Client: The target is S-crystallin from Cannabaceae, possibly one domain of it: MEFVALYHAVGEEEKEKAAQGVREILRIIEEQALGEKKFLGGDEIGLADLAIGFIAKSIGVIEEIVGVKVLEENEFPRLHNWVKNFKQNPAIKNNLPDPDEMLAYYKKKKEMLVESVTA

My starting minibinder is: SNKKEEYGEMIQEIQKEYILAVIRTVNEEKSGKLTSESAKQRLVDIAAKYDGMIDYVEEELLNQ

In silico complex, binder last:
């Protein structure tokens, strides 16, 4: 799972609309899920954190490729900290793809989509 | 296309429902309404359901 509408967005109007939809999702998590906790279930990473882990894994790469910023620390301080903690957890960190390979993969996938749509 | 935009909006609504379902499960576990074992099973079921829904709609999006 990933923020597909934002990732596939082409053109500034579509990007802004999709980015706003992502911010709505982030606000739900920020306001309703985290409180003062390190992870959703408390001090330890759990199955609920894995269930939303796609946010931590791919949001930064998508922001870079699309050229928008949605996970702003000043708007989503709890979620911003959660992303850091999730990615730094040893079980997650040791199983993440190389960041440069991930970025190259998403860039190539989007370029192929843009060529298909605009051709 | 209009279909691409429509499918994108559908995906975001599905993702909101997914997030809310995860949060509800965590909250029910913390309040004692669910055991940890029942909460784990519900999270597995939620992930399977919503992954299937999003995969279907994403496939339609990519074919536009």
């Amino acid at each position: 799972m990933e923020f597909v509408a934002l990732y596939h967005a082409v053109g500034e109007e579509e990007k802004e609309k999709a980015a706003q939809g992502v911010r709505e999702i982030l606000r739900i998590i920020e306001e309703q899920a985290l409180g003062e906790k390190k992870f959703l279930g408390g001090d330890e990473i759990g199955l609920a954190d894995l269930a939303i882990g796609f946010i931590a894994k791919s949001i930064g790469v998508i922001e870079e490729i699309v050229g928008v910023k949605v996970l702003e620390e000043n708007e989503f301080p709890r979620l911003h900290n959660w992303v850091k903690n999730f990615k730094q957890n040893p079980a997650i960190k040791n199983n993440l793809p190389d960041p440069d390979e991930m970025l190259a993969y998403y860039k190539k996938k989007k370029e192929m989509l843009v060529e298909s749509v605009t051709a | 296309s209009n279909k691409k935009e429509e499918y994108g909006e559908m995906i975001q609504e599905i993702q909101k429902e997914y997030i809310l379902a995860v949060i509800r499960t965590v909250n029910e576990e913390k309040s004692g309404k669910l055991t940890s074992e029942s909460a784990k099973q519900r999270l597995v079921d939620i992930a399977a359901k919503y992954d299937g829904m999003i995969d279907y709609v994403e496939e339609e999006l990519l074919n536009q």

Consultant: Every structure and binding outcome here is computed, and none has been measured.

Client: The first variant has L20Y and I23N. Binder Leu20 rests on target Ile28, and Ile23 on target Ile28, Gln32 and Ala33. How does predicted affinity change?

Consultant: Predicted affinity falls sharply, and no reliable complex emerges. A bulky ring and a polar amide may suit this largely hydrophobic patch poorly, though either could be responsible.

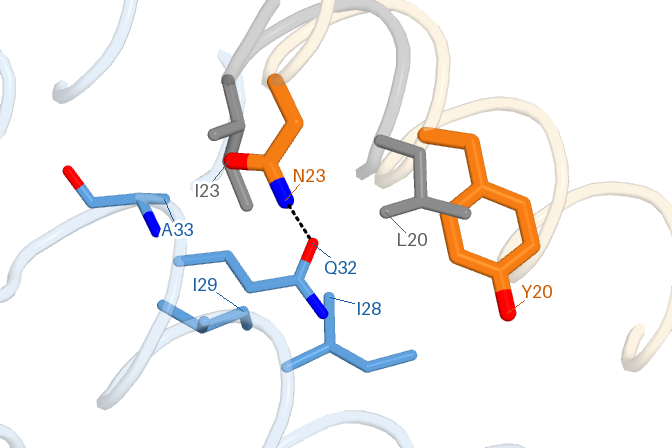
L20Y and I23N beside target Ile28, Ile29, Gln32 and Ala33, with old side chains gray, new ones orange and target residues blue. Only one of the repeated predictions is pictured each time, with dashes for its possible hydrogen bonds; some don't hold up in repeat predictions, and the text doesn't count them.

Client: Next come Y18K, N27V and K30N. Binder Tyr18 touches target Met1 and Ala51, hydrogen bonding to the latter's backbone. Asn27 grazes target Gln32, and Lys30 lies near like-charged target Lys37. Worth synthesizing for tighter binding?

Consultant: No, it is predicted to bind far worse, with no dependable placement. I suspect the loss of Tyr18's ring and hydrogen bond, but nothing isolates that.

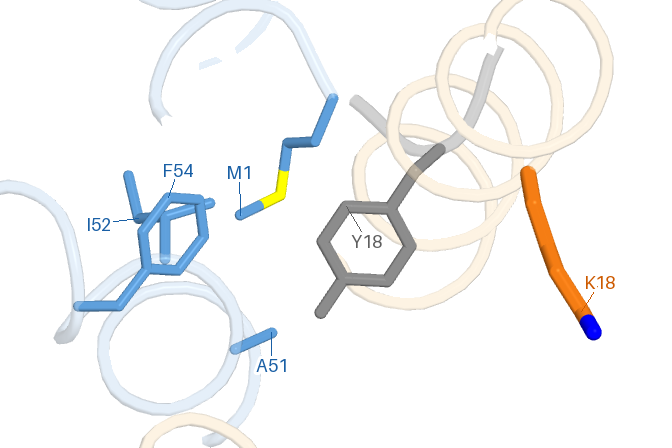
Y18K with target Met1, Ala51, Ile52 and Phe54.

Client: Binder Glu5 pairs with target Lys17, Lys16 pairs with target Glu24 and touches Ile28, and Leu61 meets target His8. Any binding penalty from E5Y, K16F and L61F?

Consultant: Yes, a large predicted penalty, and the docking becomes uncertain. Aromatic rings cannot replace two salt bridges, which may explain it.

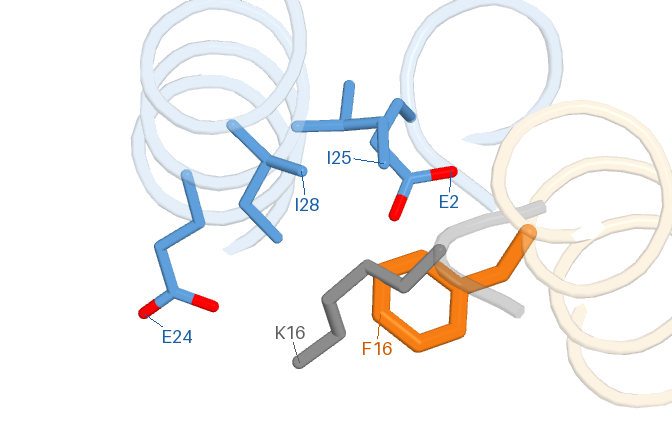
K16F with target Glu2, Glu24, Ile25 and Ile28.

Client: Binder Glu5 has that bridge to target Lys17, and Glu58 lies against target Val4. Do E5Q and E58K make a better binder?

Consultant: No, a worse one in the model. Gln5 only brushes target Glu14, and Lys58 only brushes target Glu2 and Val4. Binder Gln12 also loses a hydrogen bond and Leu61 leaves target His8, so the cost may be spread around. The starting design remains the current lead.

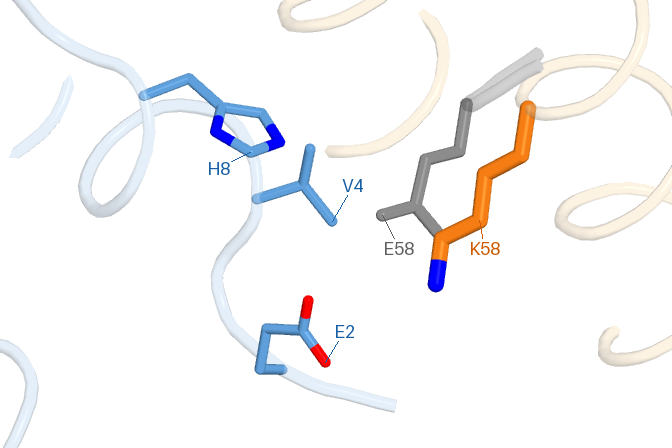
E58K with target Glu2, Val4 and His8.

Client: Binder Gln15 touches target Met1 and hydrogen bonds to Glu2's backbone, Ile19 sits against target Ile29 and Ile52, and Asp51 grazes target Met1. The effect of Q15R, I19F and D51N?

Consultant: Negative, strongly so in the prediction, with no trustworthy pose. Larger side chains at 15 and 19 may crowd the interface.

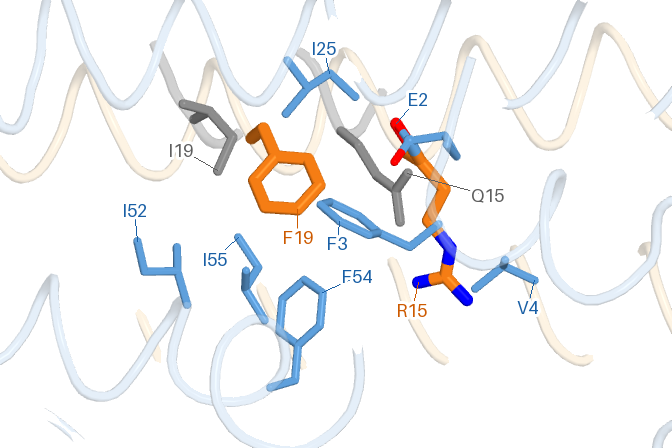
I19F and Q15R with target Glu2, Phe3, Ile25, Ile52 and Phe54.

Client: Binder Gly8 scarcely reaches target Ala5, while Gln12 touches target Ala5 and Gly21 and hydrogen bonds to Ala18's backbone. Describe the change from G8K and Q12L.

Consultant: Predicted affinity rises, making this the current lead. Lys8 lies along target Ala5, His8 and Glu14, hydrogen bonding to the His8 backbone and forming a salt bridge with Glu14. It takes over contacts that binder Lys4 gives up. Leu12 meets target Gly21 and Ile25, and binder Ile19 now reaches Ile25 too. Filling the space beside glycine and adding hydrophobic contact could both help.

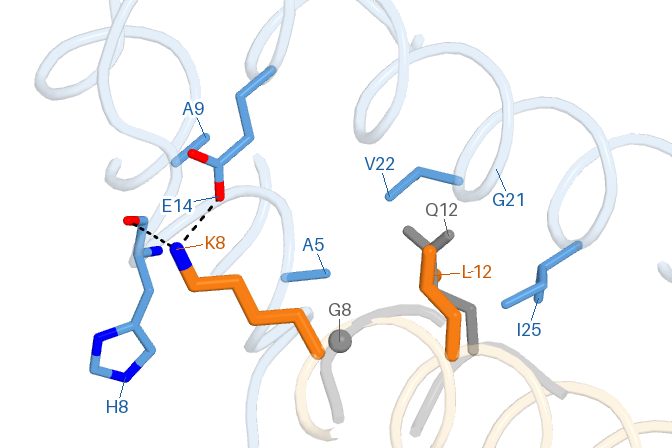
Q12L and G8K with target Ala5, His8, Glu14, Gly21 and Ile25.

Client: Binder Glu9 forms a salt bridge with target Lys17, and Val44 just reaches target Leu47. Is a variant with E9K and V44I worth making?

Consultant: Probably not; predicted binding looks unchanged, so the current lead stays. Lys9 finds no lasting partner, Ile44 settles against target Leu47, and binder Lys4 gains a hydrogen bond to target Ser116. These may offset one another, or each may matter little.

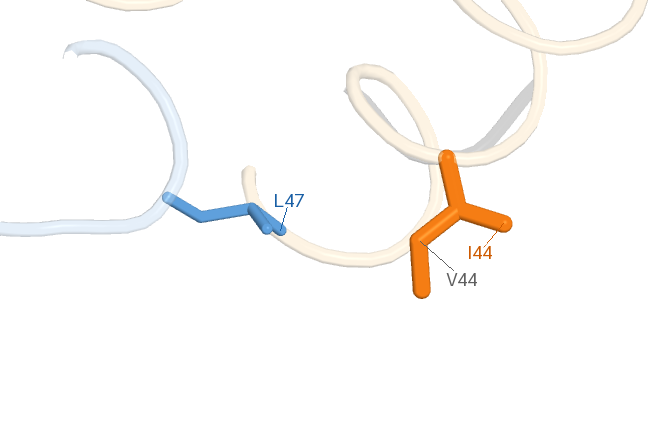
V44I with target Leu47.

Client: In the current lead, binder Glu5 has no stable contact, and Ile19 touches target Ile25, Ile29 and Ile52. Any penalty from E5R and I19V?

Consultant: None; it's a predicted bonus, and this becomes the current lead. Val19 keeps target Ile25 and Ile29 but loses Ile52, while Arg5 sits near like-charged target Lys17. The contacts don't explain the gain, though a smaller side chain might let the helix seat more comfortably.

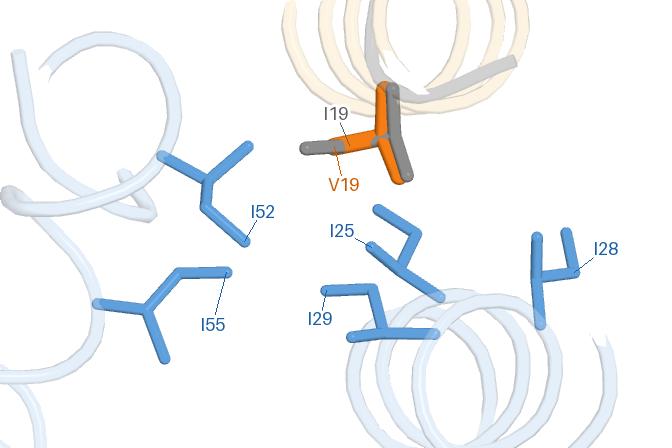
I19V with target Ile25, Ile28, Ile29, Ile52 and Ile55.

Client: Binder Lys40 leans on target Leu47, and Tyr50 has no regular partner. Do K40A and Y50K improve the binder?

Consultant: No, the prediction is worse. Lys50 gains a salt bridge with target Glu2, but binder Asp51 ends up near that same negative charge. Ala40 hardly reaches target Leu47, and binder Leu12 loses target Ile25. The lost packing may outweigh the new bridge.

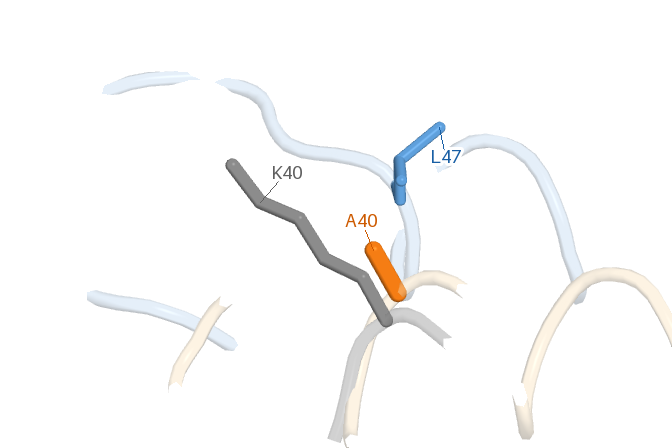
K40A with target Leu47.

Client: Binder Gln15 hydrogen bonds to the target's Glu2 backbone and touches Phe3, and Lys40 still leans on target Leu47. A verdict on Q15L with K40A?

Consultant: Neutral, as predicted, so neither is kept here. Leu15 trades the hydrogen bond for hydrophobic contact with target Met1, Phe3 and Phe54, while Ala40 again nearly loses Leu47. A gain at one site could be masking a loss at the other.

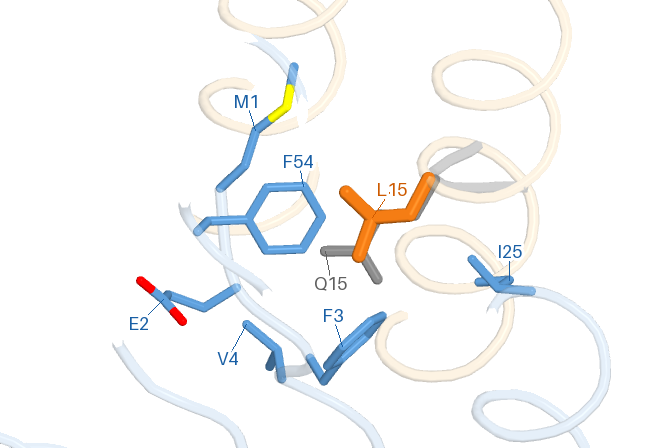
Q15L with target Met1, Glu2, Phe3, Ile25 and Phe54.

Client: Binder Leu12 covers target Ala5, Gly21 and Ile25. Lys16 runs along target Glu24, Ile25 and Ile28, pairing with Glu24. What do L12V and K16Q do to affinity?

Consultant: Predicted affinity drops steeply, and the binder has no clear placement. Valine is shorter than leucine and glutamine is uncharged, so packing and the salt bridge may both suffer.

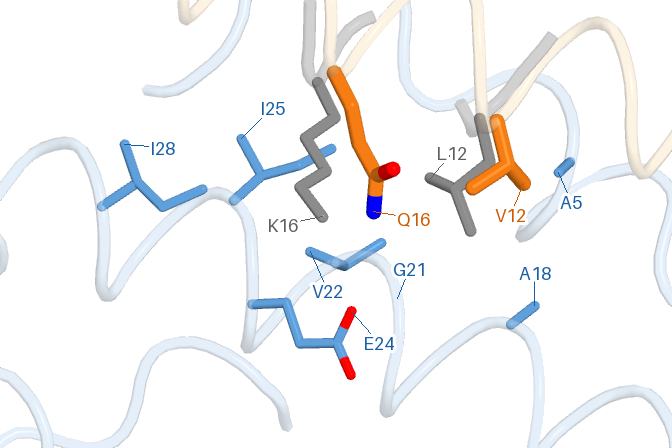
K16Q and L12V with target Ala5, Gly21, Glu24, Ile25 and Ile28.

Client: Binder Gln15 touches target Phe3 and bonds to Glu2's backbone, and Asn27 hydrogen bonds to the backbone of target Gln32. Should I synthesize Q15R with N27W?

Consultant: No, it is expected to bind much worse, without a credible complex. Both variants carrying Arg15 behave this way, suggesting that a long, charged side chain suits this hydrophobic spot poorly, although neither tests it alone.

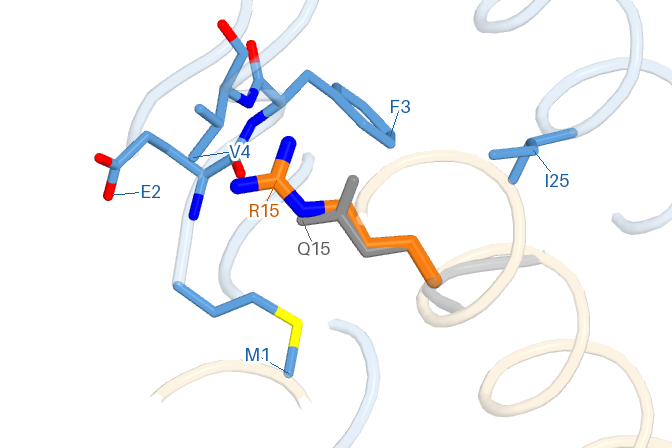
Q15R laid onto the earlier design's pose, with target Met1, Glu2, Phe3, Val4 and Ile25.

Client: Binder Ile11 touches target Val4, Gln15 retains target Glu2 and Phe3, and Tyr50 is unpartnered. Is there a penalty from I11A, Q15L and Y50K?

Consultant: None; predicted binding improves, and all three enter the current lead. Ala11 still touches target Val4, Leu15 nestles among target Glu2, Phe3, Ile25 and Phe54, and Lys50 forms a salt bridge with Glu2. Binder Glu58 also gains a hydrogen bond to target His8. Leu15 and Lys50 each brought no predicted gain alongside K40A, so keeping Lys40, shrinking position 11, or both may matter.

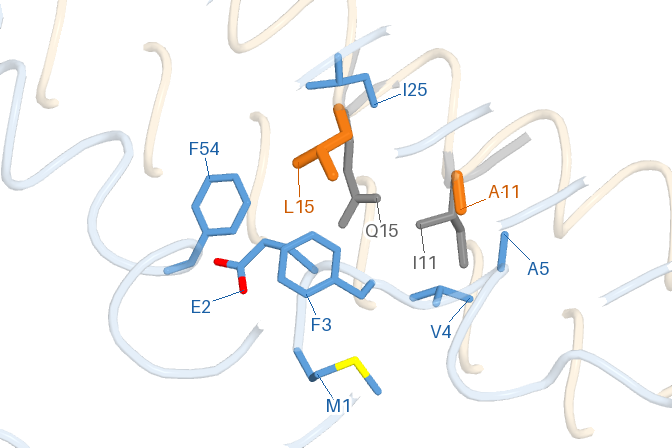
Q15L and I11A with target Glu2, Phe3, Val4, Ile25 and Phe54.

Client: Binder Glu9 pairs with target Lys17, and Thr35, in the binder's loop, makes no lasting contact. Do E9K and T35S make it better?

Consultant: No, it's predicted to be about the same, so the current lead stands. Neither new residue holds on to the target. Losing this bridge has now twice made little difference, perhaps because water competes well for such charges.

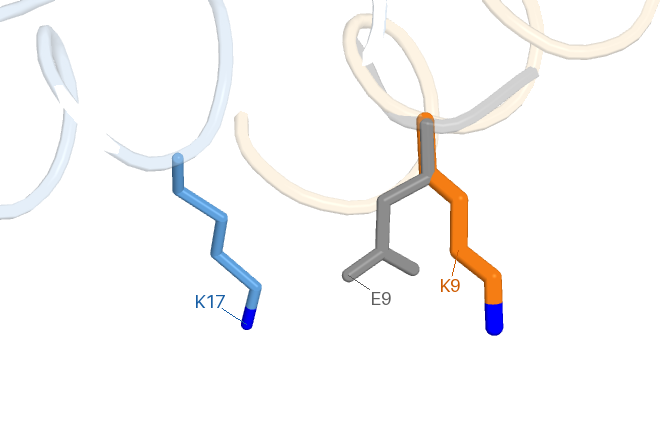
E9K with target Lys17.

Client: Binder Leu12 touches target Ala5 and Gly21, Lys16 spans target Glu24, Ile25 and Ile28, and Val44 grazes target Leu47. L12Y, K16I and V44Y?

Consultant: Negative, by the prediction. Tyr12 meets target Gly21 and Ile25 and hydrogen bonds to Glu24, while Tyr44 rests on target Leu47. Ile16 keeps target Ile25 and Ile28 but cannot form the salt bridge. Binder Val19 and Leu20 also lose hydrophobic contacts, so the new ones may not make up the difference.

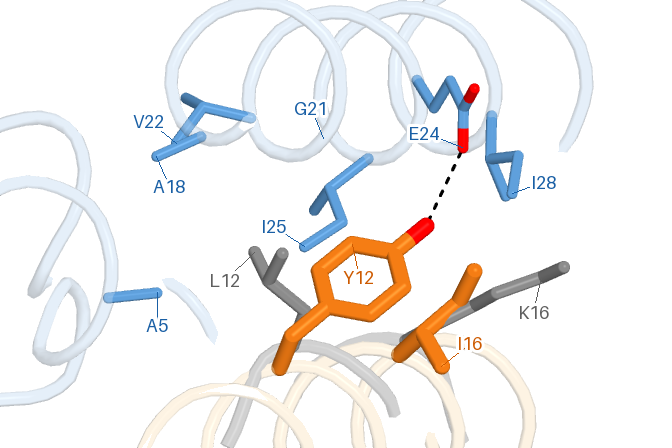
L12Y and K16I with target Ala5, Gly21, Glu24, Ile25 and Ile28.

Client: Binder Ala11 meets target Val4, Lys16 bridges to target Glu24 beside Ile25 and Ile28, and Tyr18 bonds to target Ala51's backbone while touching Ala51 and Phe54. How does affinity respond to A11Y, K16W and Y18I?

Consultant: Predicted affinity falls a long way, with no settled pose. The variant gives up a salt bridge and a hydrogen bond while adding two large rings, and any of these could account for it.

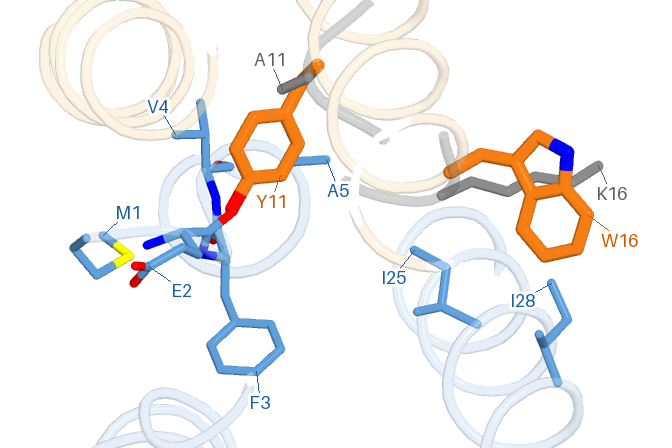
K16W and A11Y laid onto the earlier design's pose, with target Phe3, Val4, Ala5, Ile25 and Ile28.

Client: Binder Ala11 touches target Val4, and Leu20 touches target Ile28. Are A11M and L20F worth synthesizing?

Consultant: No, the variant is predicted to bind worse. Met11 and Phe20 keep the same partners, but binder Glu58 loses target His8, and Lys16 no longer lies against target Glu24. The extra bulk may nudge the binder out of position.

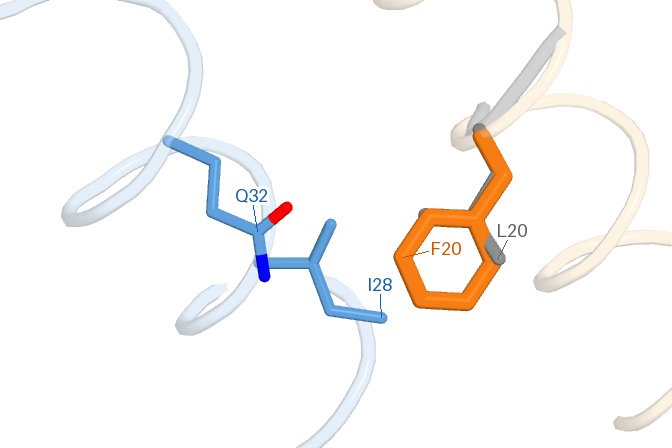
L20F with target Ile28 and Gln32.

Client: With binder Ala11 on target Val4, and Lys16 along target Glu24, Ile25 and Ile28, any penalty from A11R and K16F?

Consultant: Yes, a heavy one in the prediction, and no convincing complex forms. Arginine may crowd target Val4, and phenylalanine cannot pair with Glu24. Every variant replacing Lys16 is predicted to bind worse, though each also carries other replacements.

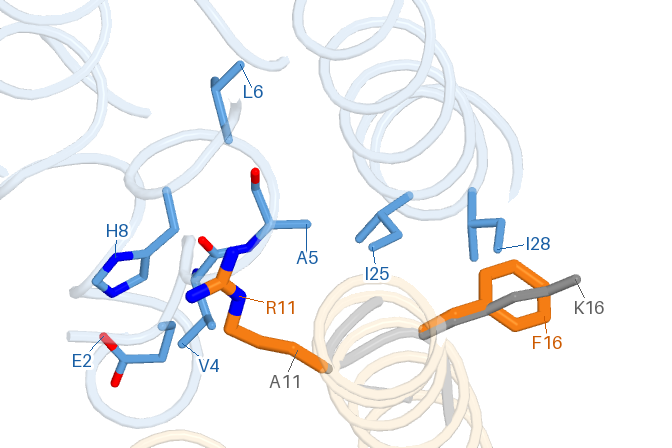
K16F and A11R laid onto the earlier design's pose, with target Val4, Ala5, His8, Ile25 and Ile28.

Client: Which design is best overall?

Consultant: The one carrying E5R, G8K, I11A, Q12L, Q15L, I19V and Y50K: SNKKREYKEMALEILKEYVLAVIRTVNEEKSGKLTSESAKQRLVDIAAKKDGMIDYVEEELLNQ

It is predicted to bind far better than the starting design, with a confidently modelled interface.

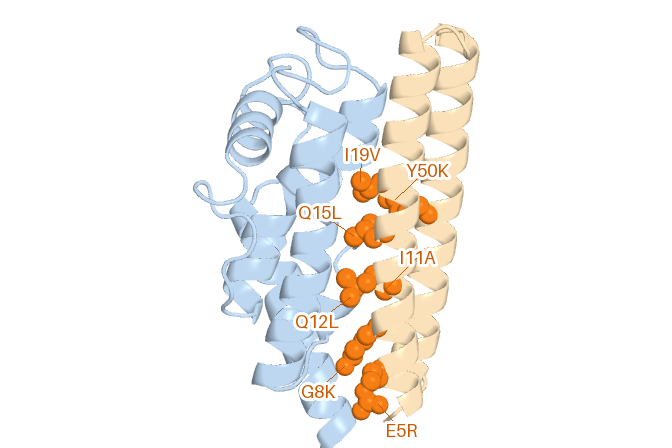
The final complex, with the target pale blue, the binder pale orange and side chains that differ from the start as orange spheres.

Client: What does this target want from a binder?

Consultant: The predictions favor modestly sized hydrophobic side chains along the binder's first helix: Ala11 on target Val4, Leu12 on Ala5 and Gly21, and Leu15 on Phe3, Ile25 and Phe54. Binder Val19, Leu20, Val22 and Ile23 continue that strip across target Ile25, Ile28, Ile29, Ala33 and Ala48. Binder Tyr18 supplies a ring against target Phe54 and a hydrogen bond to Ala51's backbone.

They also favor lysines that both pack and pair with acids: binder Lys8 with target Glu14, Lys16 with Glu24, and Lys50 with Glu2. On the second helix, binder Lys40 and Leu43 cover target Leu47, while Glu58 engages target His8 and Lys109. The bridge from binder Glu9 appears dispensable.

The predictions argue against arginine at binder position 15, large side chains at 11, new rings at 12, 19 or 20, and giving up Lys16 or Tyr18. Since the replacements all come in groups, these preferences for single positions remain inferences.